# Shaping a nanobody against Phage Tail Protein X

The surface this nanobody covers on Phage Tail Protein X, from Chitinophagaceae, is built from helices and loops. Phenylalanine, proline, methionine and isoleucine side chains give it a hydrophobic character, while an arginine and several aspartates offer polar contacts. The binder meets it with all three binding loops (CDR1, CDR2 and CDR3) and part of its framework.

Target sequence: MPDNIRQYTTIGGERWDSIATARYGDPFKMGDLIAANPDIPFYDVFPQGVIVNVPIIEKVEVKTSLEQSVPWKQ

Starting nanobody: QVQLQESGGGLVQAGGSLRLSCAASGYTFGILAMGWYRQAPGKEREFVAAIDKYGTTYYADSVKGRFTISRDNAKNTVYLQMNSLKPEDTAVYYCAALVRGRGVREYWGQGTQVTVSS

Predicted structure:
Amino acid sequence: MPDNIRQYTTIGGERWDSIATARYGDPFKMGDLIAANPDIPFYDVFPQGVIVNVPIIEKVEVKTSLEQSVPWKQ
Amino acid sequence: QVQLQESGGGLVQAGGSLRLSCAASGYTFGILAMGWYRQAPGKEREFVAAIDKYGTTYYADSVKGRFTISRDNAKNTVYLQMNSLKPEDTAVYYCAALVRGRGVREYWGQGTQVTVSS
């Protein structure tokens, strides 16, 4: 299944970094959110009802048996 | 482009304190957030703390209540005050900045070693 994105509909008052922190535990992942939503204006604060694509990102611990996915981390 | 200069690492006994600094220069106008990651030997780099351009602070659960991030906007410098240090806080600490230009880019400092002895 290649479905690696979930959608989140904003309730208003969110920011890019607060969404990233809630979803990934890391506000710096807002860069990934912005890249996944090129059609969304760069809001300082989101209004209600914006549909945000939220890429599924594996946790910082990259011990998947489907293989070591971080190239320099062997 | 943005350059990050870290300072303040060192050796400290458990229960002690250190203060890390990270000064940003270059295209600082586009900085969306600055903060700290750490990497212990054999582990993945992990998020520690951040402060965004609005002043909102974020902390990993493992450091919440012990570490405080702050910013001096006049100097484009962020600080990480680390209190009640534990041996498990031993790591290389990296300053990071997320910068908006035409896209969003991550910039990293060189890293500073923090060693907490028991």
């Amino acid at each position: 299944m290649p479905d690696n994105i979930r959608q989140y509909t904003t309730i208003g008052g969110e920011r890019w970094d607060s969404i990233a922190t809630a979803r990934y535990g890391d506000p710096f992942k807002m860069g990934d959110l912005i890249a996944a939503n090129p059609d969304i204006p760069f809001y300082d604060v989101f209004p209600q009802g914006v549909i945000v694509n939220v890429p599924i990102i594996e946790k910082v611990e990259v011990k998947t048996s489907l293989e070591q996915s971080v190239p320099w981390k062997q | 482009q943005v350059q990050l200069q870290e300072s303040g690492g060192g050796l400290v006994q458990a229960g002690g304190s250190l203060r890390l600094s990270c000064a940003a220069s270059g295209y600082t106008f586009g900085i969306l957030a600055m903060g700290w990651y750490r990497q212990a030997p054999g582990k993945e780099r992990e998020f520690v703390a951040a402060i965004d351009k609005y002043g909102t602070t974020y902390y990993a659960d493992s450091v919440k209540g012990r570490f405080t991030i702050s910013r001096d906007n006049a100097k484009n410098t962020v600080y990480l005050q680390m209190n009640s240090l534990k041996p498990e806080d031993t790591a290389v600490y990296y300053c990071a900045a997320l910068v908006r230009g035409r896209g969003v880019r991550e910039y990293w400092g060189q890293g500073t070693q923090v060693t907490v002895s028991s």

All structures and binding changes described here are a computational model's predictions, not experimental observations. Residues are numbered sequentially along each chain, without an antibody numbering scheme. Each step alters the parent sequence, meaning the best design so far, and is compared with it.

## The hydrophobic patch and its charged border

Step 1 combines Ala50→Glu in CDR2 with Glu106→Asp in CDR3. The pair seems to hurt predicted binding, so it is dropped. In the parent, binder Ala50 rests against target Phe28, which binder Glu106 only grazes. The variant cannot be placed reliably on the target. Forcing a larger, charged group against an aromatic ring is a plausible cause, although neither change is tested alone.

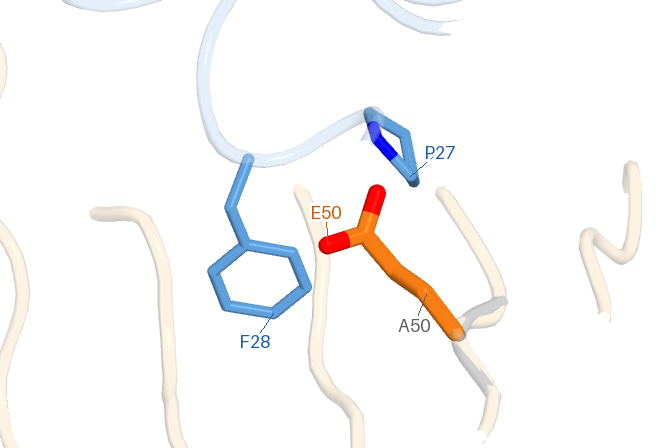
Ala50→Glu beside target Pro27 and Phe28, with the old side chain in gray, the new one in orange and target residues in blue. These views use one predicted model apiece and draw its polar contacts as dashes; the text goes by what most predictions agree on, which may be fewer bonds.

Step 2 makes Asp52→Asn in CDR2. The likely effect, as modelled, is that binding gets neither stronger nor weaker. Binder Asp52 forms a salt bridge with target Arg15 but also lies against the like-charged target Asp17. Asparagine gives up the bridge and hydrogen-bonds to Asp17, so the lost attraction and the relieved repulsion may cancel. The parent stays.

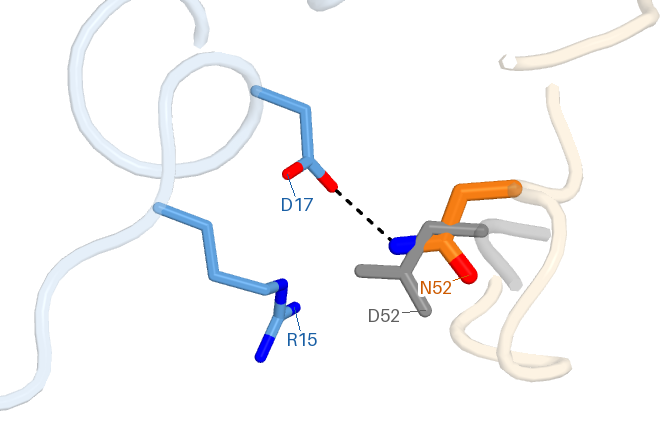
Asp52→Asn with target Arg15 and Asp17.

Step 3 tries Asp52→Ala. Judged against the parent sequence, it confers improved predicted binding and is carried forward. Alanine sits against target Asp17 without a competing charge, while the salt bridge and the contact between binder Tyr54 and target Arg15 disappear. Asparagine also removes the charge and gains nothing, which suggests that small size matters here too.

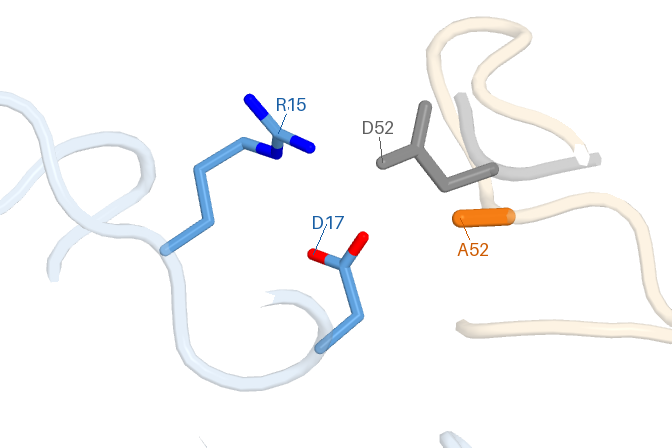
Asp52→Ala with target Arg15 and Asp17.

## The contacts at target Phe42 and Asp17

Step 4 makes Leu32→Phe in CDR1. Relative to the parent sequence, this is predicted to make a far poorer binder, and it is discarded. Binder Leu32 leans on target Phe42, and with phenylalanine no dependable complex emerges. Both side chains are hydrophobic, so the trouble may be the ring's bulk and rigidity.

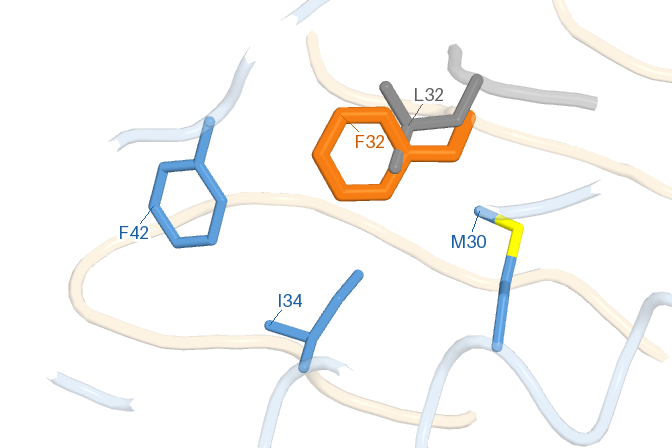
Leu32→Phe among target Met30, Ile34 and Phe42.

Step 5 is Tyr58→Arg in CDR2, which the model flags as probably far looser than the parent. Binder Tyr58 hydrogen-bonds to target Arg15 and Asp17 and lies across Asp17, Thr21 and Pro27. The arginine variant has no trustworthy placement. A flexible, charged chain presumably cannot replace a flat ring with a polar tip, and tyrosine stays.

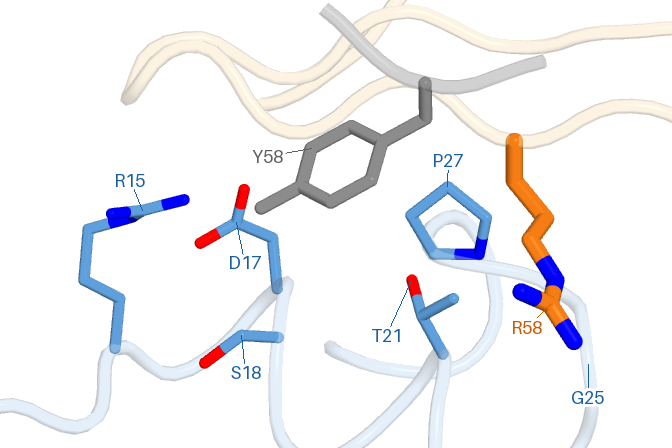
Tyr58→Arg among target Arg15, Asp17, Ser18, Thr21 and Pro27.

Step 6 pairs Leu32→Asn with Leu98→Phe in CDR3. Per the model, binding moves sharply downward, and neither is kept. In the parent, Leu32 touches target Phe42, and Leu98 covers target Phe28 and Met30. The new contacts are uncertain. A polar amide on a greasy surface, an oversized ring, or both could be responsible.

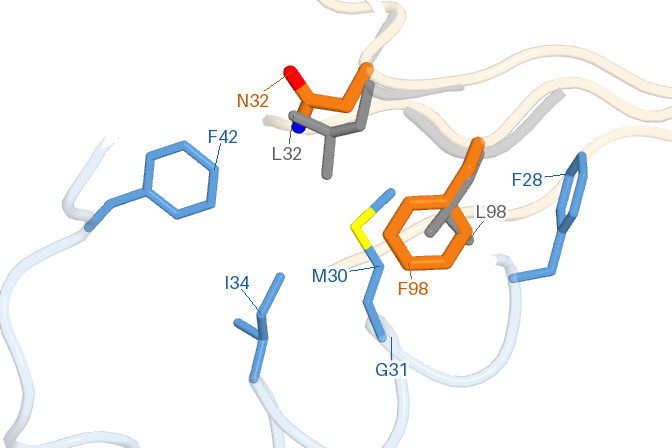
Leu32→Asn and Leu98→Phe near target Phe28, Met30, Ile34 and Phe42.

Step 7 makes Ala52→Arg and Tyr54→Thr, both in CDR2. The changes seem to hurt predicted binding badly and are set aside. Binder Ala52 fits against target Asp17, while Tyr54 touches and hydrogen-bonds to target Asp44. The model finds no convincing arrangement for the variant. Arginine might crowd the site or repel target Arg15, but its effect cannot be separated from threonine's.

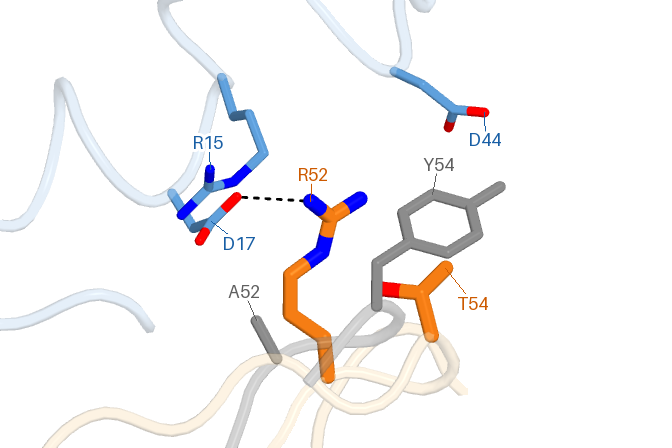
Ala52→Arg and Tyr54→Thr with target Arg15, Asp17 and Asp44.

Step 8 tries Tyr58→Asn. The expected effect is that binding gets much weaker, so the parent stands. No reliable structure results. Asparagine can form hydrogen bonds, but it is probably too short to reach target Arg15 and Asp17 while covering Thr21 and Pro27 as tyrosine does.

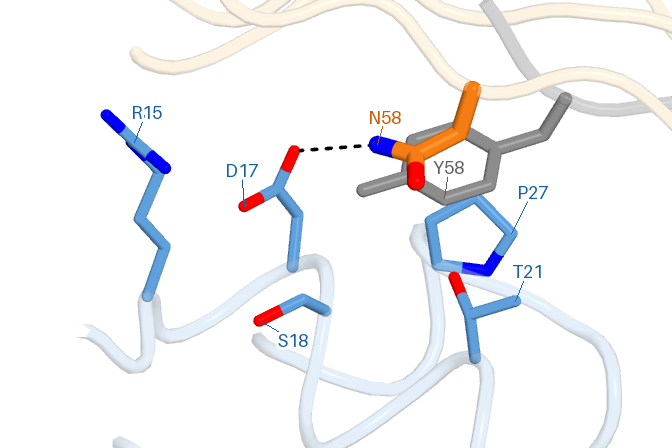
Tyr58→Asn among target Arg15, Asp17, Ser18, Thr21 and Pro27.

Step 9 combines Tyr58→Phe with Leu98→Phe. Judged against the parent sequence, the pair confers greatly diminished predicted binding and is dropped. Again the bound geometry is unresolved. Phenylalanine at binder position 58 keeps the ring but lacks the hydrogen-bonding hydroxyl. That loss may matter, yet Leu98→Phe also features in step 6 and could account for the decline itself.

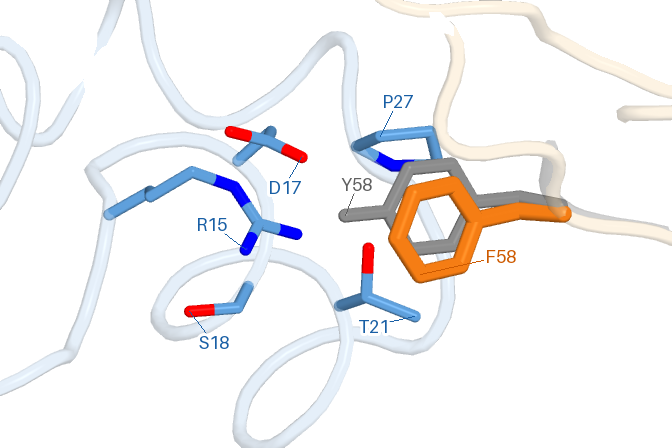
Tyr58→Phe among target Arg15, Asp17, Ser18, Thr21 and Pro27.

## Around target Phe28 and Asp44

Step 10 makes Ala33→Leu in CDR1. Relative to the parent sequence, this gives a better predicted binder, which becomes the new parent. Alanine scarcely reaches target Phe28 and Met30, whereas leucine settles onto Pro27 and Phe28. Filling this hydrophobic space apparently outweighs the contacts lost between binder Ala52 and target Asp17, and between binder Val104 and target Gly31.

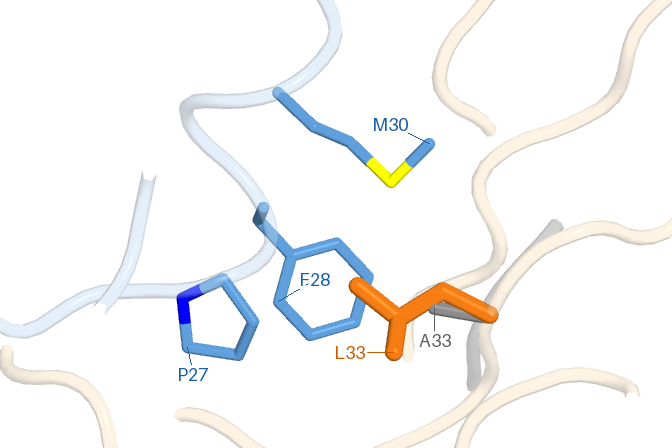
Ala33→Leu with target Pro27, Phe28 and Met30.

Step 11 joins Leu33→Gly with Glu106→Leu, a pair computed to be probably much looser than the parent. Glycine gives up nearly all of leucine's contact with target Pro27 and Phe28. Binder Leu106 now reaches Phe28, and binder Val104 regains target Gly31, but these gains seem unable to offset the gap at position 33. Neither change is retained.

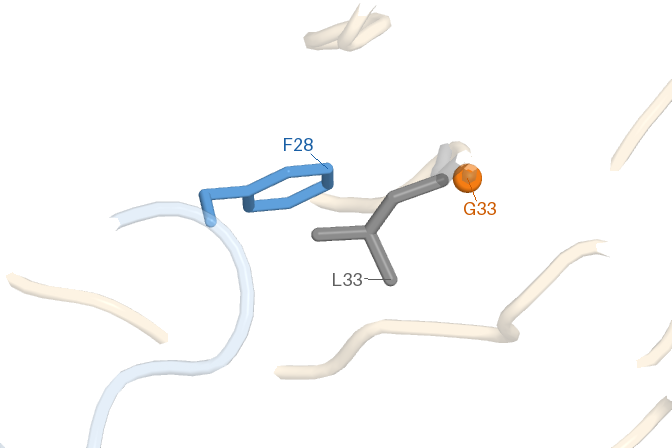
Leu33→Gly beside target Phe28.

Step 12 makes Tyr54→Leu and Glu106→Gln. Per the model, binding moves upward, and both are carried forward. Binder Leu54 loses tyrosine's hydrogen bond to target Asp44 and only brushes Arg15, Asp44 and Val45. Binder Gln106 lies against target Phe28, which glutamate hardly touches. A neutral amide may suit that ring better than a charge does, though the gain belongs to the pair.

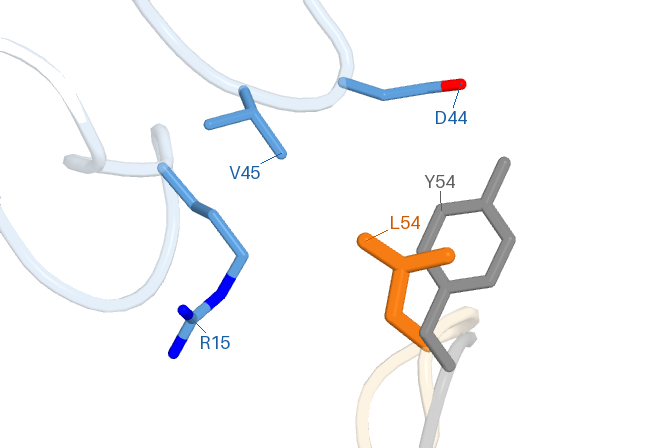
Tyr54→Leu near target Arg15, Asp44 and Val45.

## The CDR2 and CDR3 faces

Step 13 applies Tyr58→Arg to the current parent. The change seems to hurt predicted binding severely, as before, and is rejected. This time the contacts can be read: arginine forms a salt bridge with target Asp17 and touches Ser18, Thr21 and Pro27, while binder Tyr37 gains packing against target Asp26. Tyrosine's hydrogen bond to the Ser18 backbone is gone. A salt bridge appears to be poor compensation for that bond and the ring's fit.

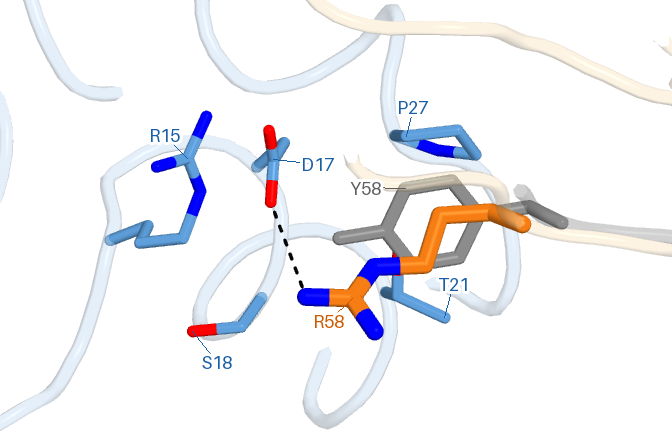
Tyr58→Arg with target Arg15, Asp17, Ser18, Thr21 and Pro27.

Step 14 combines Leu54→Val with Leu98→Gly. The likely effect is that computed binding stays about the same, so the parent is kept. Valine makes contact with target Arg15, while glycine leaves Met30 and barely reaches Phe28. The binder also shifts. Its Tyr37 and Tyr58 gain packing against target Asp26 and Ser18 respectively, its Leu32 leaves target Met30, and its Thr56 loses a hydrogen bond to target Arg15. These gains and losses may balance.

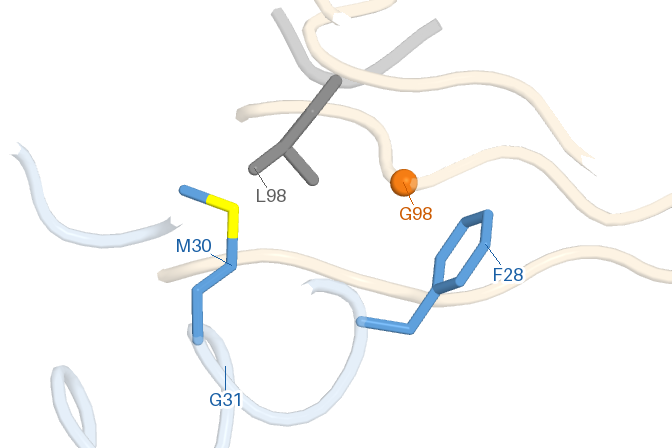
Leu98→Gly near target Phe28, Met30 and Gly31.

Step 15 tries Tyr58→Asp. Judged against the parent sequence, it confers diminished predicted binding and is dropped. Aspartate touches and hydrogen-bonds to target Thr21 but abandons Asp17, Ser18 and Pro27. Binder Thr56 gains packing against target Arg15, apparently too little to compensate. The contacts do not explain why this loss is milder than asparagine's on an earlier parent.

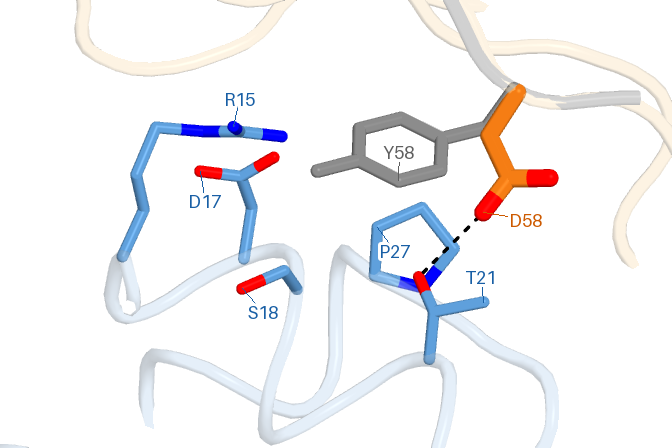
Tyr58→Asp among target Arg15, Asp17, Ser18, Thr21 and Pro27.

Step 16 pairs Thr56→Ser in CDR2 with Leu98→Ile. Relative to the parent sequence, the pair makes a better predicted binder, and both are kept. Serine preserves the hydrogen bond to target Arg15, isoleucine still covers target Phe28 and Met30, and binder Leu33 now reaches Met30 too. A snugger hydrophobic fit is a reasonable inference, but neither change can take sole credit.

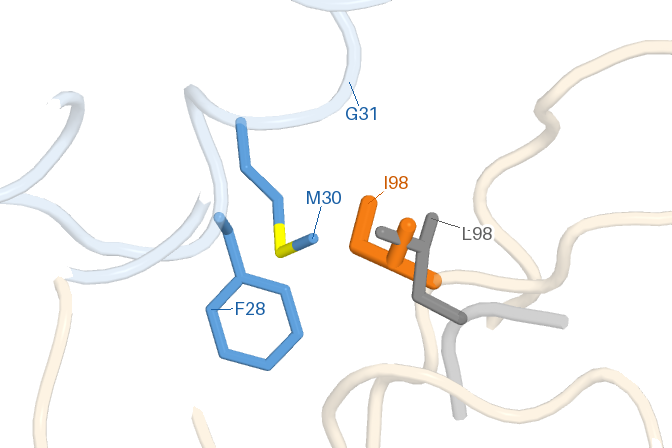
Leu98→Ile near target Phe28, Met30 and Gly31.

## The whole interface

The best design comes from step 16 and is predicted to bind far better than the starting nanobody. It carries Ala33→Leu, Asp52→Ala, Tyr54→Leu, Thr56→Ser, Leu98→Ile and Glu106→Gln.

Final sequence: QVQLQESGGGLVQAGGSLRLSCAASGYTFGILLMGWYRQAPGKEREFVAAIAKLGSTYYADSVKGRFTISRDNAKNTVYLQMNSLKPEDTAVYYCAAIVRGRGVRQYWGQGTQVTVSS

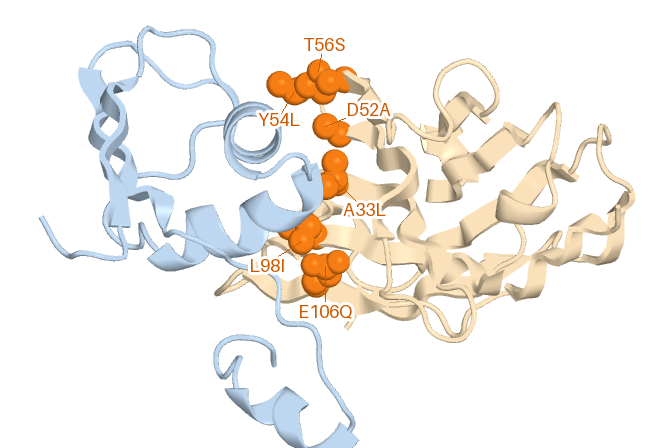
The final complex, with the target in pale blue, the binder in pale orange and the side chains that differ from the start as orange spheres.

The predictions favor a binder that surrounds target Pro27, Phe28 and Met30 with well-fitted, mostly aliphatic side chains. Leucine at binder position 33 has the clearest support, while Ile98 and neutral Gln106 each arrive as half of a favorable pair. Binder Phe47, Ala50 and Ala96 complete the enclosure, and Tyr37 hydrogen-bonds to target Asp26. Binder Leu32 and Arg100 cover target Phe42, and Val104 meets target Ile34.

On the polar side, the predictions favor tyrosine at binder position 58, where it both packs and hydrogen-bonds, and a small, uncharged residue at 52. A hydroxyl side chain at 56 maintains the bond to target Arg15, while position 54 accepts aliphatic residues.

They argue against replacing Tyr58, even to gain a salt bridge, and against phenylalanine at 32. With less certainty, because these changes come in pairs, they also disfavor asparagine at 32, glycine at 33, glutamate at 50, arginine at 52 and phenylalanine at 98.